The starting design is a 94-residue minibinder that lays its second and third helices against NuoE, a subunit of bacterial NADH-quinone oxidoreductase.

Target sequence: MRLEPTGTLERVEQPTHDHSPGASVRPQLKEILDHHGSSRSELIPILQDAQAAFGYLPRDVMADVARHLNVPEASVYGVASFYAQFYFEPQGKHRVRVCRGTACHVRGSARIRRLVERKLGIKEGETTPDMLFSYETVACLGACALSPLMVVDNTYYGRMTPERADAVLDEYMRQARRR

Starting binder: SAREARNMRKMQRMLRRAQREVLRAVRASGFGISFRRLHRLVRRLRREAEDEMEEEFAPGGYAEYQYYRRLFRKNFGEFLLDLLEALYHYRHHH

Co-folded model of the target and the binder:
């Protein structure tokens, strides 16, 4: 018995270019590409370095990577999309992560998630209009003694309450206004 | 070292398992798997492998875990690139 048709593999629309895609390679990207070489095995390492340099994976960067590796642009995007840590839109200055695991949920992480969404005015996967915060949820990392857990950038905030989460986010907002 | 060789074999087994699971799903679909279904499957398998690598390697140090995770991601990415190209070719010839 044949499986039911699932449709054709969808093609990712090719990014729009200026007409000379290879003529305007970003200097930091050129350095990254030169460092890694052109083996197809370097795709993920290149994308990791590109995201570290640019904060996300812009269309022009993915097009240049595709050209460098001699692979279709759609394949670069498709492979990159399999990795949750790659972003295809500009990201906020601070990344807020709240645990969504079952154990953390029982200990009240839902209240923390609601506070963050209400205070920042965004849902999971979104970025604030002022580009200060991006928000996402993560699976529980086995830190039950610290739950509910909120992480901002690389700083862990354990035993969170809505009030503490509010205060933490306010501090980041205050620092941004002083700049 | 013997420990490094053992750990490399562990990572390689995790990689092969993930690759086999993907290929099995593709074959079961008659090579008609949708990108949405493939995407969901691959993200799950990658996450499961990374969690297993954390359990296996993090006791030896976070840097050691990061090293094997990067190798896994690199090799799995190459496999996925080859897979997408093969699926594209198959569909444009059938």
């Amino acid at each position: 018995m044949r499986l039911e048709p699932t449709g054709t593999l969808e093609r990712v629309e090719q990014p729009t270019h200026d007409h000379s895609p290879g003529a305007s390679v970003r200097p930091q990207l050129k350095e990254i590409l030169d460092h890694h070489g052109s083996s197809r095995s370097e795709l993920i390492p290149i994308l990791q370095d590109a995201q570290a340099a640019f904060g996300y994976l812009p269309r022009d960067v993915m097009a240049d990577v595709a050209r460098h590796l001699n692979v279709p642009e759609a394949s670069v995007y498709g492979v990159a999309s399999f990795y949750a840590q790659f972003y295809f839109e500009p990201q906020g200055k601070h990344r807020v992560r709240v645990c969504r695991g079952t154990a953390c949920h029982v200990r009240g992480s839902a209240r923390i998630r609601r506070l963050v969404e209400r205070k920042l005015g965004i849902k999971e996967g979104e970025t604030t209009p002022d580009m200060l915060f991006s928000y996402e949820t993560v699976a529980c990392l086995g830190a039950c003694a610290l739950s509910p857990l909120m992480v901002v950038d690389n700083t862990y905030y354990g035993r969170m309450t809505p009030e503490r989460a509010d205060a933490v986010l306010d501090e980041y907002m205050r620092q941004a206004r002083r700049r | 070292s013997a420990r490094e060789a053992r750990n490399m074999r562990k990572m390689q087994r995790m990689l092969r398992r993930a690759q086999r699971e993907v290929l099995r799903a593709v074959r079961a679909s008659g090579f008609g798997i949708s990108f949405r279904r493939l995407h969901r499957l691959v993200r799950r398998l990658r996450r499961e492998a990374e969690d297993e690598m954390e359990e296996e390697f993090a006791p030896g140090g976070y840097a050691e875990y990061q090293y094997y995770r990067r190798l896994f991601r690199k090799n799995f990415g190459e496999f996925l690139l080859d897979l997408l190209e093969a699926l594209y070719h198959y569909r444009h010839h059938h």

The binder's Phe35, Leu38, Val42, Leu80 and Leu84 gather around target Phe82, while its Arg46, Arg73 and Gly77 meet the neighbouring Tyr83. Further along helix 3, Asp82 and Glu85 form salt bridges with target Arg40. All structures and effects on binding here are computed, so they are plausible guesses rather than measurements. Each design is made from, and compared with, the best one so far, called the parent.

## Design 1: Glu85Arg

Binder Glu85, on helix 3, pairs with target Arg40. If Glu85Arg is introduced, the predicted verdict for binding is severe impairment. The binder can no longer be placed reliably, probably because an attraction to Arg40 has become a repulsion.

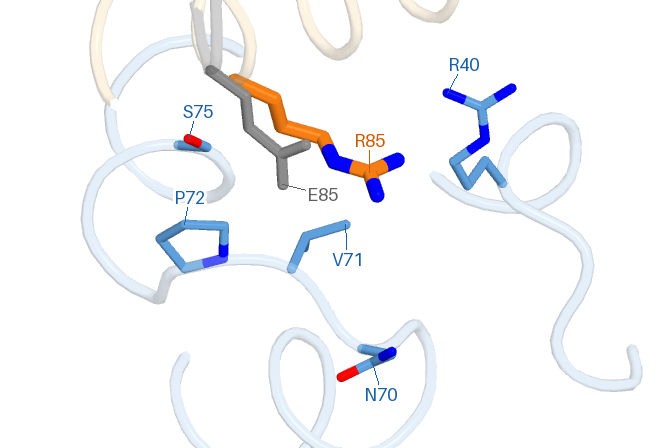
Glu85Arg near target Arg40 and Ser75, with the old side chain gray, the new one orange and target residues blue. Throughout, dashed lines are the polar contacts of just the one model drawn; a bond that most other predictions lack is treated as absent in the text.

## Design 2: Arg73Phe

Binder Arg73, on helix 3, rests against target Tyr83 and hydrogen-bonds to it through the binder backbone. The predicted effect of Arg73Phe on binding is positive, and this design becomes the parent. Phenylalanine keeps both contacts, and its ring may pack better against the tyrosine. Elsewhere, binder Arg47 and Glu50 gain salt bridges to target Glu124 and Arg100 respectively, which may also contribute.

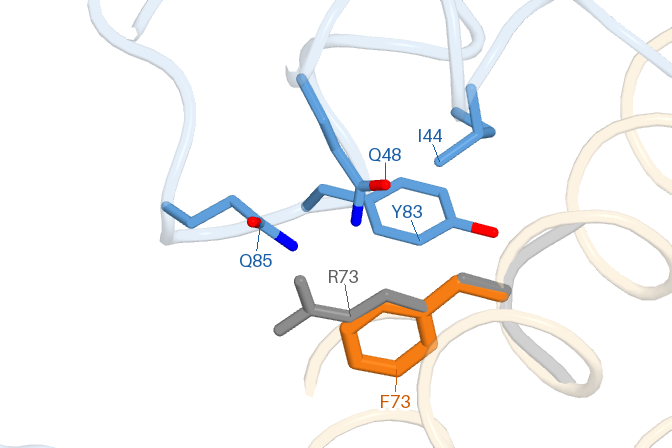
Arg73Phe beside target Tyr83 and Gln85, with the old binder laid onto the new pose.

## Design 3: Phe35Tyr/Glu78Gly

The binder is altered by Phe35Tyr/Glu78Gly, at residues touching target Phe82 and Ser41 respectively. Its modelled grip stays about as it was, and the parent is retained. Tyr35 keeps Phe82, reaches target Met1 and hydrogen-bonds to target Ser81, while Gly78 makes no lasting contact. Gain and loss may cancel, or both may be small.

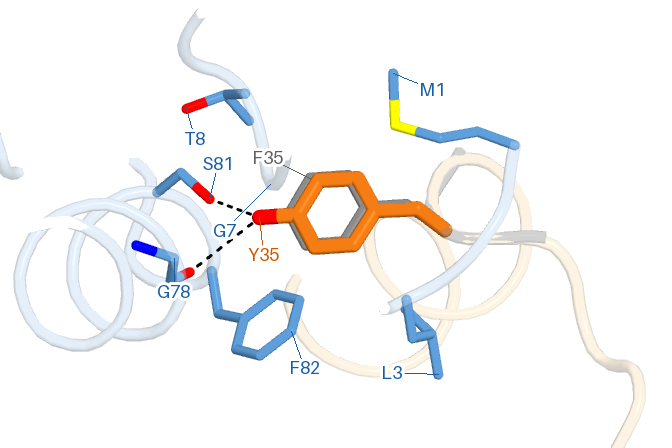
Phe35Tyr with target Met1, Ser81 and Phe82.

## Design 4: Phe73Ile

The parent's Phe73 lies against target Tyr83. With Phe73Ile introduced, predicted affinity falls. Isoleucine keeps the Tyr83 contacts and adds target Ile44, although binder Glu50 leaves target Ala139. The branched side chain may fit less well than the flat ring, but the contacts give no clear explanation.

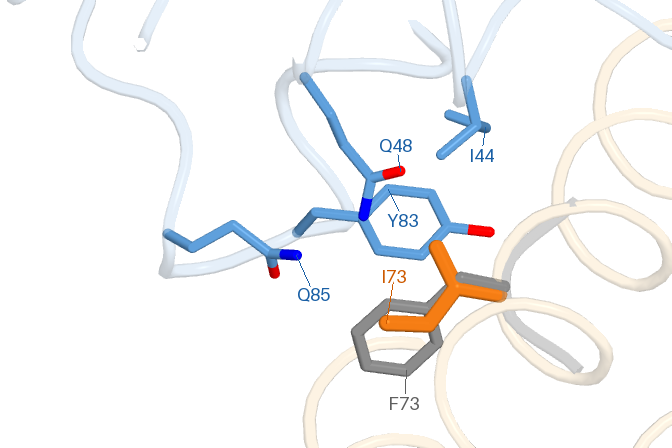
Phe73Ile with target Ile44 and Tyr83.

## Design 5: Leu84Phe

Binder Leu84, on helix 3, touches target Gly78 and Phe82. If Leu84Phe is introduced, the computed verdict is a large impairment. Phenylalanine touches the same two residues, so the contacts do not account for the loss. The larger ring may be hard to accommodate in this particular parent.

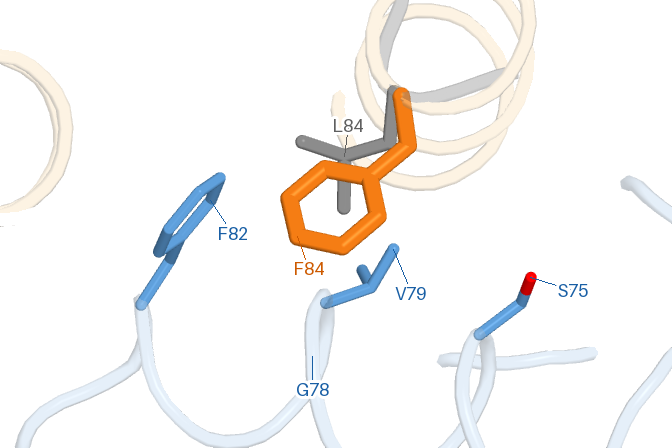
Leu84Phe with target Gly78 and Phe82.

## Design 6: Gly77Gln

The backbone of binder Gly77 hydrogen-bonds to target Tyr83. The predicted effect of Gly77Gln is strongly negative, and no dependable bound arrangement emerges. Having no side chain, glycine probably lets helix 3 approach more closely than glutamine can.

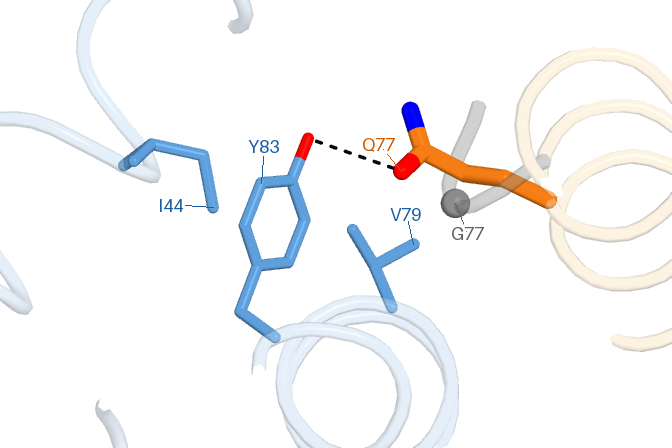
Gly77Gln with target Ile44, Val79 and Tyr83.

## Design 7: Lys74Asn

Lys74Asn alters a binder lysine that touches target Ser41 and Pro45 and forms a salt bridge with Glu42. The modelled grip is essentially unchanged, and the parent stays. Asparagine keeps only the Pro45 contact. The salt bridge seems to be worth little, as is common where water competes for the charges.

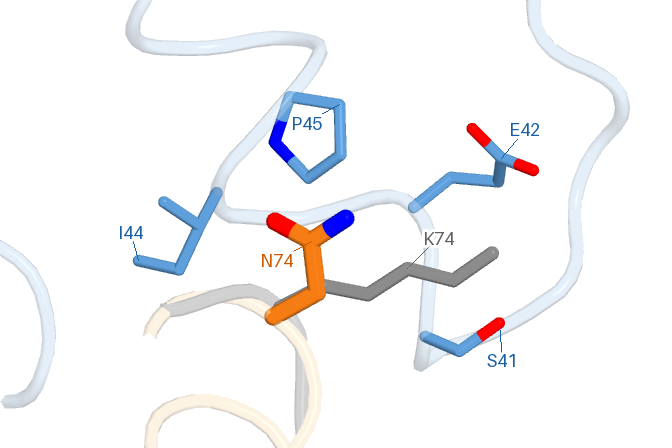
Lys74Asn with target Ser41, Glu42 and Pro45.

## Design 8: Tyr88Asp

Binder Tyr88, late in helix 3, has no persistent contact with the target. With Tyr88Asp introduced, predicted affinity holds steady, and the change is not kept. Aspartate finds no partner either, suggesting that this position lies outside the working interface.

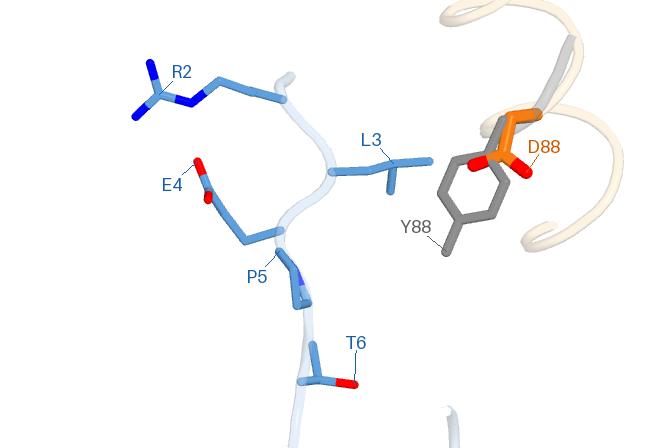
Tyr88Asp with target residues Arg2 to Thr6.

## Design 9: Glu54Leu/Phe76Met

Binder Glu54, on helix 2, touches target Gly101 and Ala139 and hydrogen-bonds to Thr102, while binder Phe76 only grazes target Tyr83. If Glu54Leu/Phe76Met is introduced, the expected result is weaker binding. Leu54 trades the glutamate's contacts for target Cys140, and Met76 remains marginal. Leucine may fit poorly, or methionine may support the binder's fold less well, but the two effects cannot be separated.

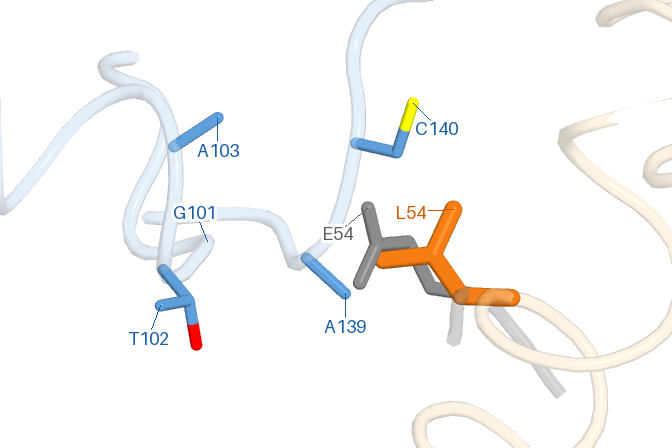
Glu54Leu with target Thr102, Ala139 and Cys140.

## Design 10: Leu38His

Binder Leu38, on helix 2, belongs to the cluster around target Phe82. The computed effect of Leu38His is strongly negative, leaving the binder's placement uncertain. A polar ring is probably a poor substitute for leucine in this oily environment.

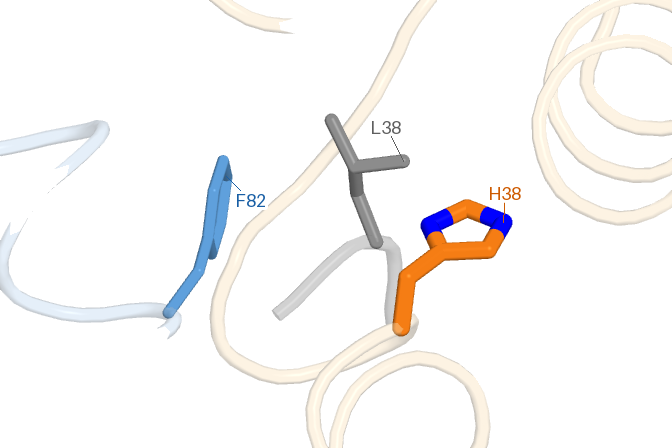
Leu38His beside target Phe82, with the variant laid onto the parent's pose.

## Design 11: Glu50Phe/Phe73Arg

The binder is altered by Glu50Phe/Phe73Arg. In the parent, Glu50 pairs with target Arg100 and touches Ala139, while Phe73 meets target Tyr83. The predicted grip is greatly loosened, and no trustworthy complex results. Removing a salt bridge while undoing the gain at position 73 plausibly costs twice, though each share is unknown.

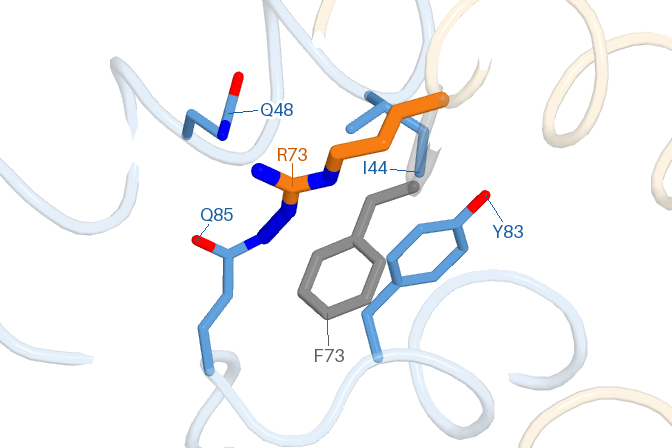
Phe73Arg with target Tyr83 and Gln85.

## Design 12: Leu81Gln

Binder Leu81, on helix 3, nestles among target Arg40, Leu43, Ser75 and Val79. With Leu81Gln introduced, predicted affinity falls sharply. The binder has no well-defined seat, probably because this largely nonpolar patch cannot repay an amide for the water it gives up.

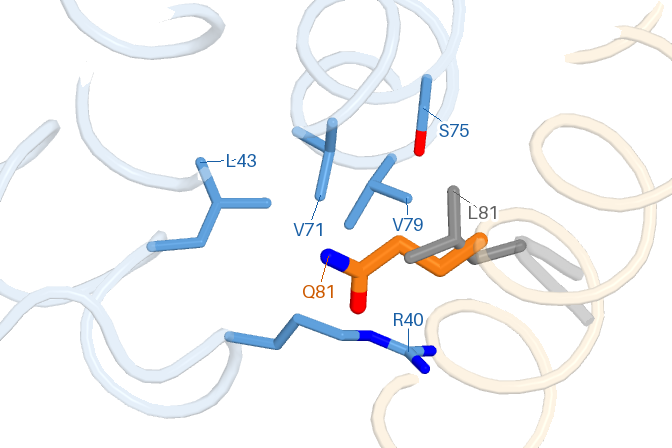
Leu81Gln with target Arg40, Leu43, Ser75 and Val79.

## Design 13: Glu54Ala/Glu78Asn

Binder Glu54 contacts target Gly101, Thr102 and Ala139, and binder Glu78 touches target Ser41. If Glu54Ala/Glu78Asn is introduced, the predicted verdict is improvement, and both changes are carried forward. Ala54 keeps Ala139, Asn78 keeps Ser41, and binder Glu55 takes over hydrogen bonding to Thr102. Alanine's preference for helices may help, as may less negative charge near target Glu42, but neither change can be credited alone.

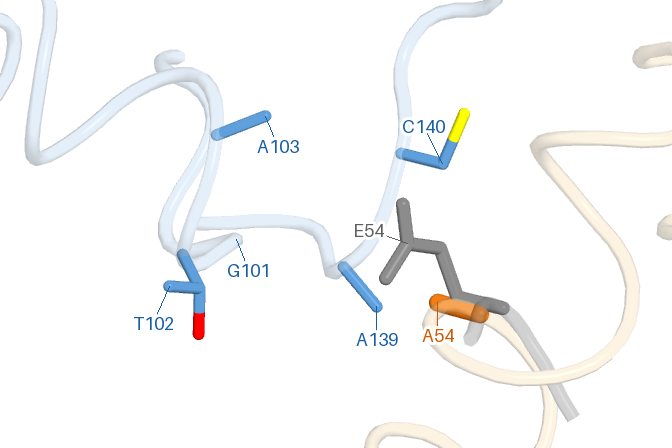
Glu54Ala with target Gly101, Thr102 and Ala139.

## Design 14: Arg46Leu

Binder Arg46, on helix 2, leans on target Tyr83 and, in this parent, hydrogen-bonds to the backbone of target Phe82. The predicted effect of Arg46Leu is strongly positive, making this the new parent. Leucine gives up the hydrogen bond but keeps Tyr83, and binder Leu80 regains a contact with target Val79. Leucine probably covers the aromatic surface without the cost of partly burying a charge.

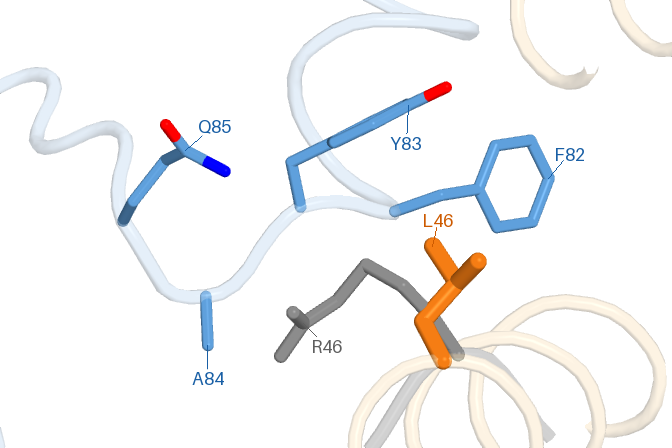
Arg46Leu with target Phe82 and Tyr83.

## Design 15: Phe73Asp/Leu84Phe

The binder is altered by Phe73Asp/Leu84Phe. The parent's Phe73 touches target Tyr83 and Gln85, and its Leu84 touches target Gly78 and Phe82. The modelled grip is about the same, so the parent stays. Asp73 keeps Tyr83 and hydrogen-bonds to target Gln48 and Gln85, while Phe84 extends to target Ser75 and Val79. Leu84Phe alone is very costly in design 5, so either the new hydrogen bonds compensate or this altered binder makes room for the ring.

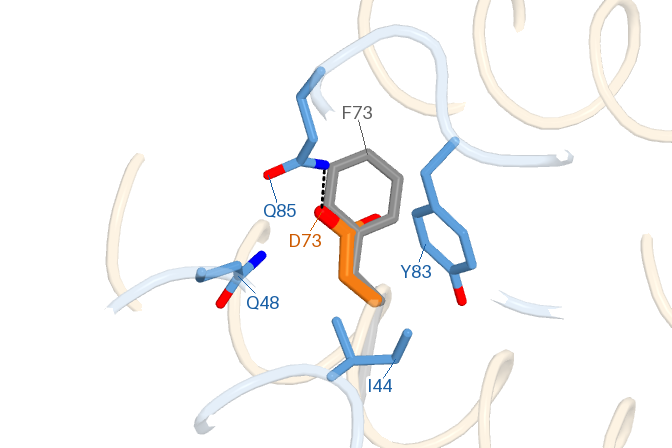
Phe73Asp with target Gln48, Tyr83 and Gln85.

## Design 16: Phe73Trp/Leu80Tyr

Binder Phe73 lies on target Tyr83 and Gln85, and binder Leu80 on target Val79 and Phe82. With Phe73Trp/Leu80Tyr introduced, computed affinity drops steeply. Both new residues keep those partners, but binder Phe35 and Leu38 lose Phe82, and binder His39 loses its hydrogen bond to target Ser81. The added bulk may push helix 2 away.

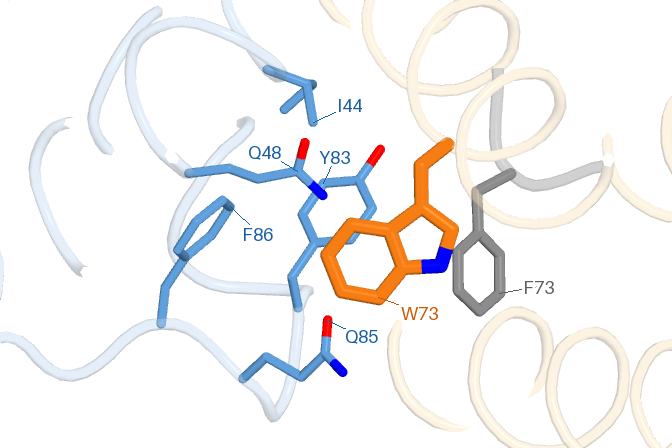
Phe73Trp with target Tyr83, Gln85 and Phe86.

## Design 17: Leu80Tyr

Here only binder Leu80, against target Val79 and Phe82, is changed. If Leu80Tyr is introduced, the predicted verdict is severe impairment. Tyrosine retains both partners, but binder Leu84 loses Phe82, which suggests crowding. This change could account for the loss in design 16, leaving the effect of Trp73 unresolved.

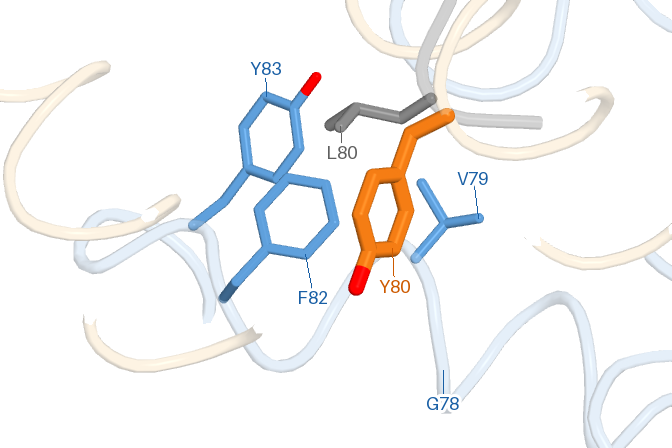
Leu80Tyr with target Val79 and Phe82.

## What the target asks of a binder

The best design overall is design 14, which carries Arg46Leu/Glu54Ala/Arg73Phe/Glu78Asn and is predicted to bind far better than the start, with a confidently modelled interface.

Final binder: SAREARNMRKMQRMLRRAQREVLRAVRASGFGISFRRLHRLVRRLLREAEDEMAEEFAPGGYAEYQYYRRLFFKNFGNFLLDLLEALYHYRHHH

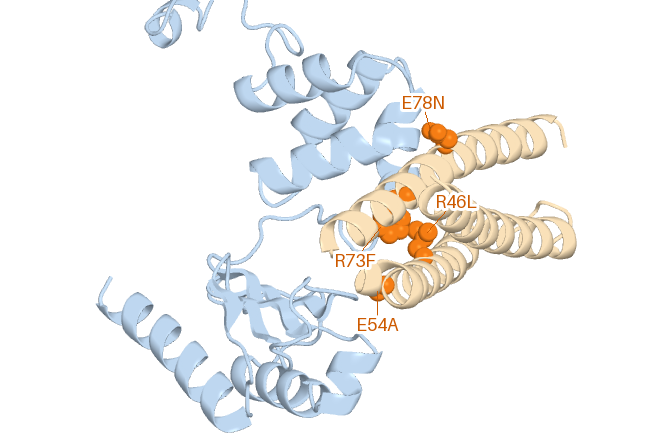
The final complex, with the target pale blue, the binder pale orange and side chains that differ from the start as orange spheres.

The predictions favor a close nonpolar fit around target Val79, Phe82 and Tyr83. On the binder, this means leucine at 38, 46, 80 and 81, and glycine at 77. Leucine is also the safer choice at 84, where phenylalanine depends on context. At 73, phenylalanine outperforms arginine and isoleucine, although aspartate is tolerated alongside Phe84.

Around this core, the predictions favor acidic residues facing the target's arginines, most clearly binder Glu85 opposite Arg40, and less certainly binder Glu50 opposite Arg100. Binder Ala54 and Asn78 are favored as a pair, while positions 74 and 88 appear more forgiving. The changes to avoid are polar or charged side chains at 38, 46 and 81, added bulk at 77 or 80, and a positive charge at 85.